A minibinder for a transglutaminase C-terminal domain

The target was a tetrapod transglutaminase C-terminal domain-containing protein, with this sequence: MGEPKQQRKLVAEISLKNPLSEPLTDCCFTVEGAGLIDGLVLKELDGPVEPGQDAKVRMDLMPQLSGLRKLVVNFESDRLKGVKGFKNIIIAPPPK

The starting design was a 90-residue minibinder: NDDEEVELEDELFFVFLYIKIKPDEEGEDPLYVIYYDENNKVLAFGEIPGGKVTKKRLRELLEELKEYKDEDEEVRRNYERIKKILDELN

Predicted starting complex, target first:
Amino acid sequence: MGEPKQQRKLVAEISLKNPLSEPLTDCCFTVEGAGLIDGLVLKELDGPVEPGQDAKVRMDLMPQLSGLRKLVVNFESDRLKGVKGFKNIIIAPPPK
Amino acid sequence: NDDEEVELEDELFFVFLYIKIKPDEEGEDPLYVIYYDENNKVLAFGEIPGGKVTKKRLRELLEELKEYKDEDEEVRRNYERIKKILDELN
């Protein structure tokens, strides 16, 4: 019986481009994903996102469960609200 | 002109949310990920309580929505809305 294998760390890069001709302020990403991260993670942006610029965040994922996993992302700001999306990935079981 | 701004009503509007998942650059351990979608663009929807966009941006959005309009009713409605806005500006 082999040792447990170290979980491979993943990085999620999440972004959206400001589609308006006006800045977005109070931008916040909310991220959840059972088996990828613990609970709900909030990522607030420090400054305005100017027109045509990206609202961007990075976060680490540590897969804890195998199988089909879903990363769910929500974005809110002062003007652009309720932006929700998700991405599926498949995590292999650890090798024996 | 493509730089002209269009004032939008306070209506449901959509954006593309990009979610890229990749291994850590320092990851030398065995991969636990069998599959992750190489397509990093995720169609997302949100509300805009009014705002200005350029004609260029509207055309870009229209082209991006074209790929999904037959798969999702909300996408189809937004595609048609944006198309009407652009048609009325010509």

The site took in the target's strands at Leu10 to Leu16 and Val83 to Ile90, with nearby strand residues such as Leu61 and Val73. Around them lay loops at Pro19 to Glu22, Pro63 to Ser66 and Asp78 to Gly82, and segments near both ends of the chain.

Nothing here was measured: the structures were modelled, and the effect of each mutation was inferred from how favorable the predicted interface looked. Each candidate was compared with the working design, the best found up to that point. Initially this was the starting design, which the model could not place reliably on the target.

The first candidate, F16L/L17H/P23I, decreased predicted affinity. All three mutations lay in the binder's second strand, where they shrank an aromatic side chain, made a hydrophobic one polar and removed a rigid proline. Neither design had a dependable placement, so contacts could not explain the loss.

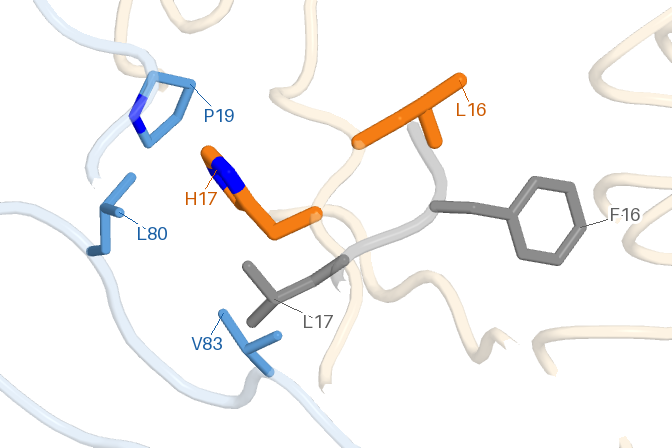
L17H and F16L near target Pro19, Leu80 and Val83, with old side chains in gray (overlaid on the new pose), new ones in orange and target residues in blue. The close-ups each come from a single predicted structure, whose polar contacts are dashed; the text follows the consensus of the predictions, so the two can differ.

L17Q/D24P/N40H was also expected to reduce affinity. Binder Leu17 again became polar, while one loop traded an aspartate for a proline and another gained a histidine. The binding mode remained uncertain, and the three effects could not be separated.

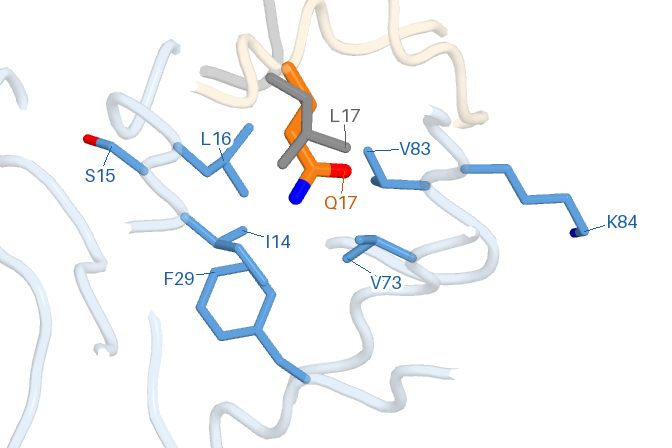
L17Q with target Ile14, Leu16, Phe29, Val73 and Val83.

With P30K/K52R, predicted affinity was essentially unchanged. In the model, Arg52 in the binder's fourth strand formed a backbone hydrogen bond with target Ser21 and lay against Glu22, making a salt bridge to it. The loop residue Lys30 only grazed target Arg8. Arginine suits an acidic neighbor, but the original lysine carried the same charge, and the candidate was not kept.

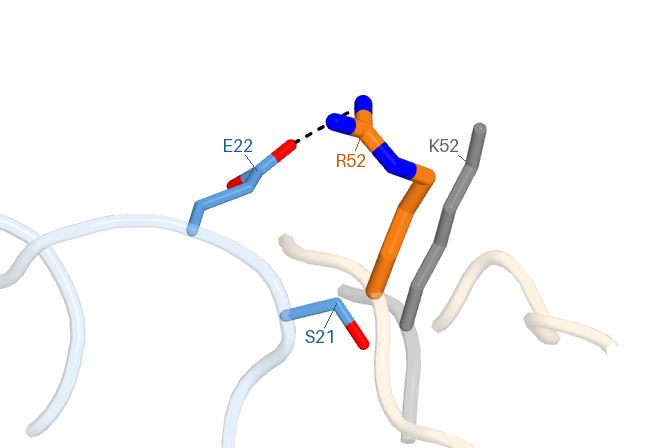
K52R with target Ser21 and Glu22.

I19D alone lowered predicted affinity. It replaced a branched hydrophobic residue in the binder's second strand with a short acid. There were no trustworthy contacts to compare, but aspartate is a poor strand former and costly to bury, and either property could have mattered.

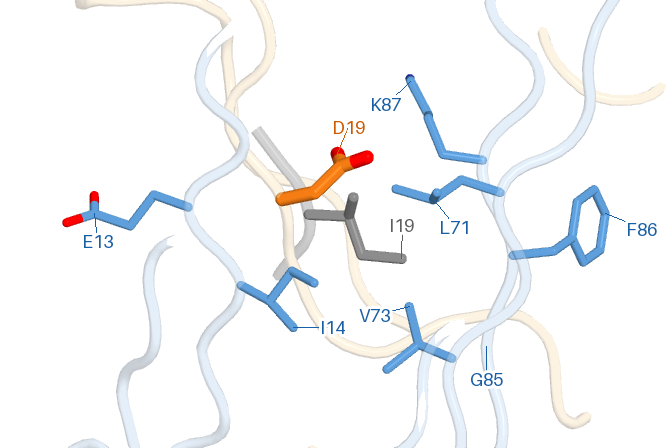
I19D with target Ile14, Leu71, Val73, Phe86 and Lys87.

Predicted affinity also fell with L17A, again without a settled placement. Alanine trimmed the binder's side chain without adding a polar group, which suggested that the hydrophobic bulk of Leu17 was useful in itself.

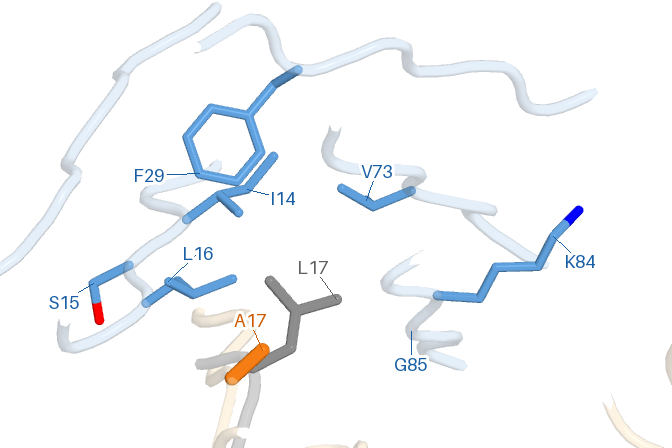
L17A with target Ile14, Leu16, Phe29 and Val73.

The pair I19T/I34A was expected to weaken binding. Threonine kept the branching of binder Ile19 but was smaller and more polar, and alanine removed most of a loop side chain. Both cost hydrophobic surface, though the uncertain model could not show which mattered.

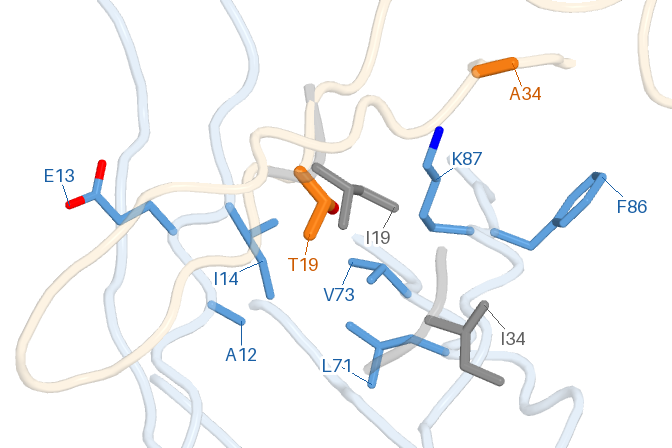
I19T and I34A, with target Ala12, Ile14, Leu71, Val73 and Phe86.

E28I/P30V decreased predicted affinity. It put two branched hydrophobic residues into one binder loop, at the expense of a charge and a proline. No reliable contacts emerged to account for the result.

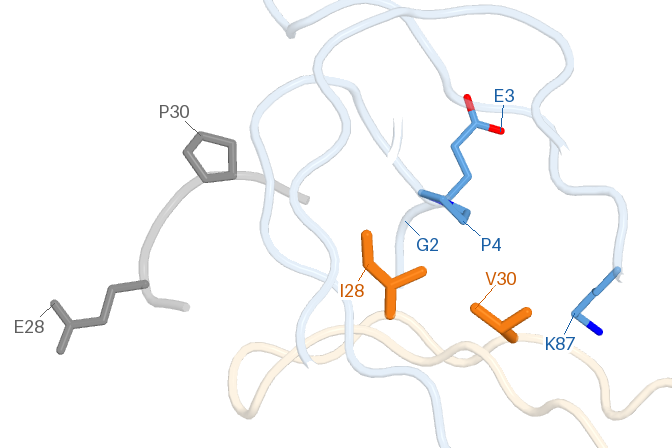
E28I and P30V with target Gly2, Glu3, Pro4 and Lys87.

For I19E, the prediction was reduced affinity, with the binding mode still unresolved. Glutamate is longer than aspartate and better tolerated in strands, yet it too failed to replace binder Ile19. Together with the threonine candidate, this pointed to a need for a nonpolar side chain there.

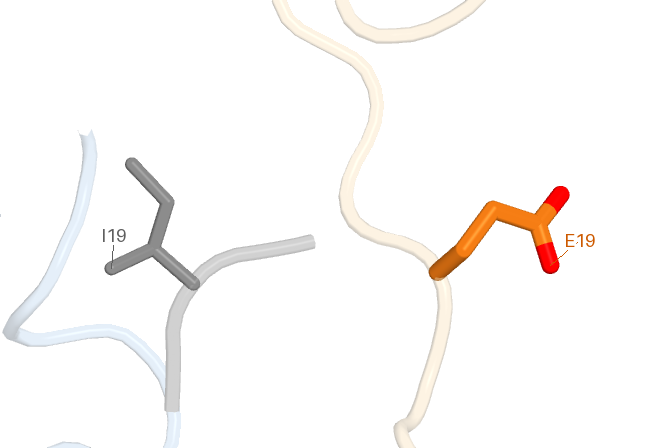
I19E, with no target residue near enough to be drawn.

V33L made no appreciable difference to predicted affinity. This conservative mutation lengthened a hydrophobic side chain in a binder loop by one carbon. The complex remained poorly defined, and valine stayed.

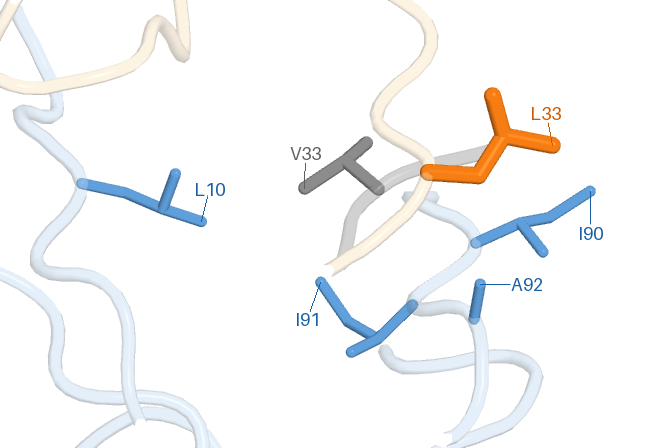
V33L with target Leu10, Ile90, Ile91 and Ala92.

F45T/E47Y likewise left predicted affinity about where it was. In the binder's third strand, Thr45 made a backbone hydrogen bond with target Lys84, and Tyr47 made one with Lys81. Such main-chain bonds do not require a particular side chain, which may be why the new ones offered no advantage. Neither was kept.

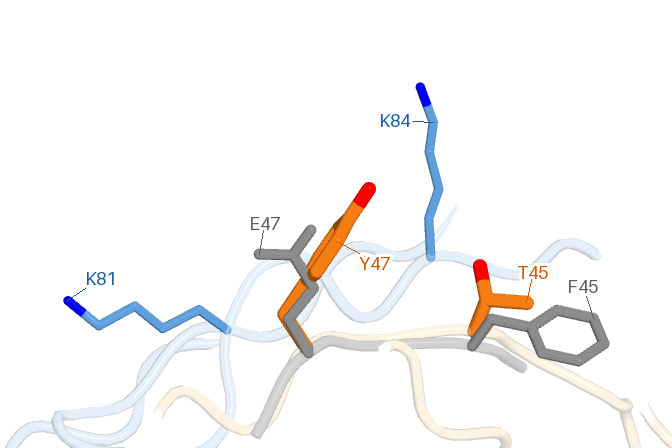
E47Y and F45T with target Lys81 and Lys84.

P23M/K52H was expected to reduce affinity. The binder lost the proline in its second strand and the dependable positive charge at position 52. Arginine had been tolerated there, so charge might have mattered, but with two mutations and no credible placement this remained conjecture.

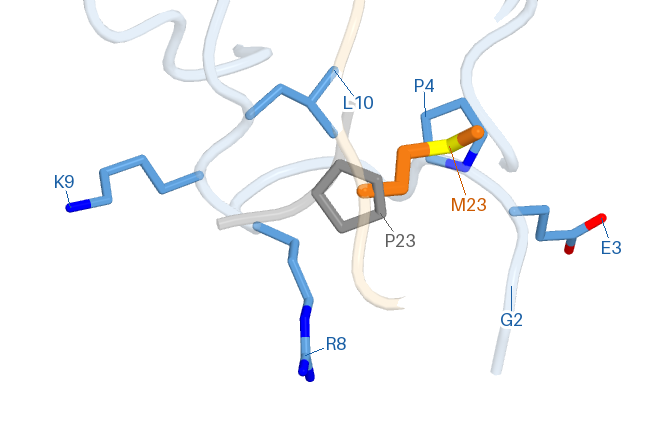
P23M with target Pro4, Arg8, Lys9 and Leu10.

A decrease in predicted affinity followed V15K/Y35I. The binder gained a charge on its second strand and exchanged an aromatic loop residue for an aliphatic one. Contacts again offered no explanation, and the starting sequence remained the working design.

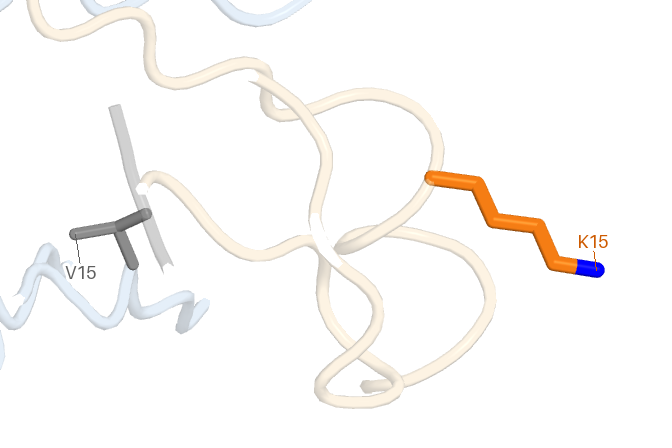
V15K, with no target residue near enough to be drawn.

P30G/L31Y/P49N produced a large increase in predicted affinity. Where there had been no dependable placement, binder Tyr31 now rested against target Pro94, while Gly30 only brushed Gln6 and Arg8. In the binder's third strand, Asn49 made a backbone hydrogen bond with target Arg79 and packed against Lys81.

Each mutation had a plausible role. Aromatic rings stack well on proline, and glycine may have let the loop adopt a shape that lysine and valine had not. Proline also lacks a backbone NH, so replacing Pro49 could have helped the strand pair with the target. None was tested alone, and all three entered the working design.

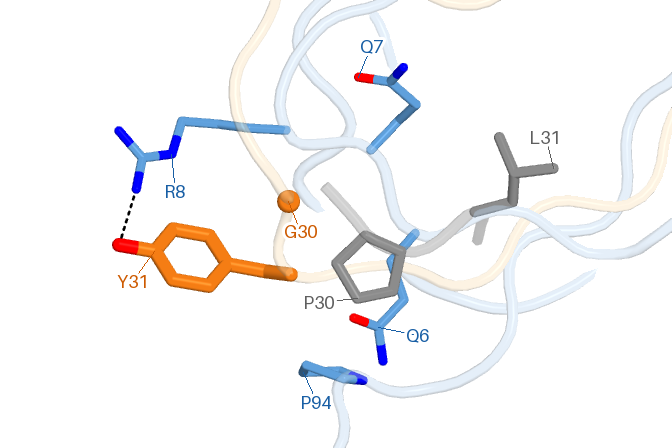
L31Y and P30G with target Gln6, Gln7, Arg8 and Pro94.

Adding V15M/Y35R increased predicted affinity further. Binder Val15 had packed against target Leu16 and Leu80, whereas Met15 touched Leu80 and Val83. A long, flexible, nonpolar side chain seemed to suit this hydrophobic patch. Arg35 kept both the backbone hydrogen bond and the packing that Tyr35 had made with target Ile90.

The interface also shifted elsewhere. Binder Val42 gained packing on target Gly85, Ile48 gained packing on Leu80, and Phe45 formed a backbone hydrogen bond with Lys84. Meanwhile, binder Phe13, Ile19 and Ile21 lost contact with target Pro19, Phe86 and Leu71, respectively. The benefit may have come from this resettling as much as from either side chain, and both mutations were carried forward.

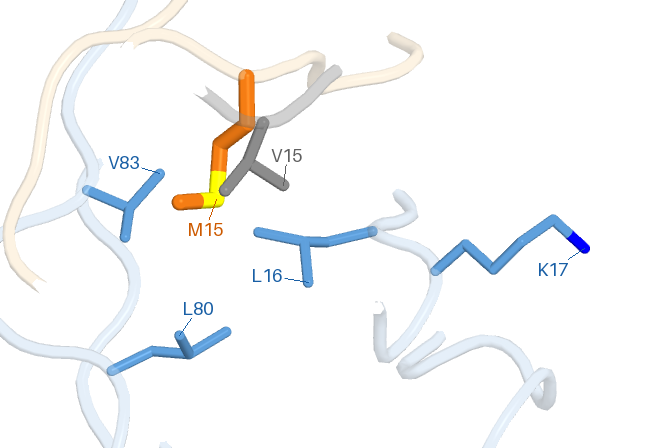
V15M with target Leu16, Lys17, Leu80 and Val83.

R57V was expected to enhance affinity. Arg57, in the binder's first helix, had made only glancing contact with target Pro19 and Gly52, while Val57 packed against Pro19. A compact nonpolar group probably fitted the proline ring better than a long charged one. This gain could be credited to a single mutation, which joined the working design.

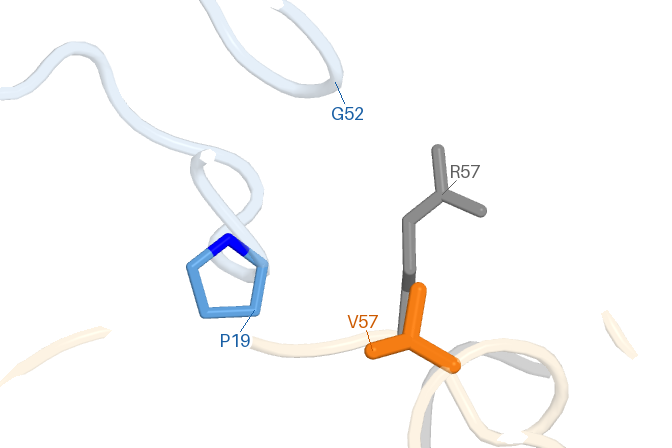
R57V with target Pro19 and Gly52.

Y31Q/D37S gave about the same predicted affinity as the working design. Binder Tyr31 had by now been nestled among target Pro63, Leu65, Ser66, Ile91, Pro93 and Pro94, whereas Gln31 packed only against Gln7 and Pro94. Binder Asp37 had made a hydrogen bond involving the backbone with target Lys87, which Ser37 scarcely reached.

Binder Tyr32 and Ile34 also lost their backbone hydrogen bonds with target Ala92 and Ile90, Val33 left target Leu10, and binder Asp24 came close to the like-charged target Asp60. These losses did not explain the level outcome, and they cautioned against treating the tyrosine as essential. The candidate was not adopted.

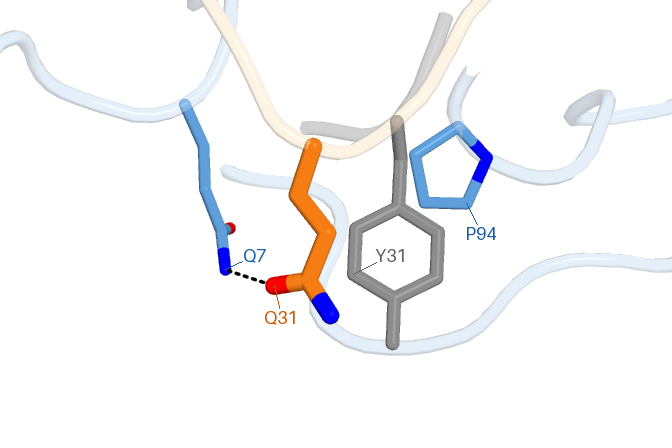
Y31Q with target Gln7 and Pro94.

The best design overall carried V15M/P30G/L31Y/Y35R/P49N/R57V, with a confidently modelled interface and a predicted affinity far above that of the start: NDDEEVELEDELFFMFLYIKIKPDEEGEDGYYVIRYDENNKVLAFGEINGGKVTKKVLRELLEELKEYKDEDEEVRRNYERIKKILDELN

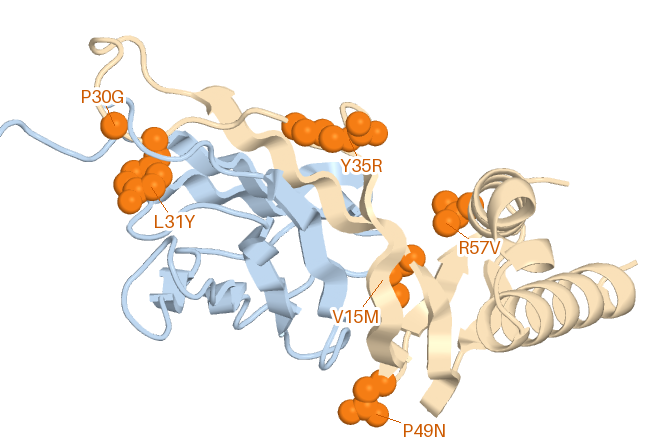
The whole final complex, with the target in pale blue, the binder in pale orange and side chains that differ from the start as orange spheres.

Taken together, the predictions favored a binder that paired its backbone with the target along both sides of the site. On one side, binder Tyr18, Lys20, Lys22 and Asp24 bonded to target Ser15, Glu13, Val11 and Lys9. On the other, binder Tyr32, Ile34, Phe45, Glu47 and Asn49 bonded to target Ala92, Ile90, Lys84, Lys81 and Arg79. Binder Lys52 added a backbone bond to target Ser21, and Lys22 a salt bridge to Glu13.

Between these edges, the models favored hydrophobic side chains. Binder Met15 lay on target Val83, Leu17 on Leu16 and Val73, Ile19 on Val73 and Lys87, Ile21 on Leu10, Leu61 and Ile89, and Ile48 on Leu20 and Leu80. This arrangement offered a likely reason why every replacement of Leu17 or Ile19 had lowered predicted affinity, and it argued against small, polar or charged residues at either position.

At the margins, the predictions favored a compact nonpolar residue at binder position 57 against target Pro19, and they supported avoiding proline at position 49, where the backbone paired with the target. Glycine at 30 and tyrosine at 31 belonged to the same favorable combination, although glutamine at 31 was tolerated alongside Ser37. The evidence for arginine at 35 was weaker, since it arrived with Met15 and was not among the final model's interface contacts.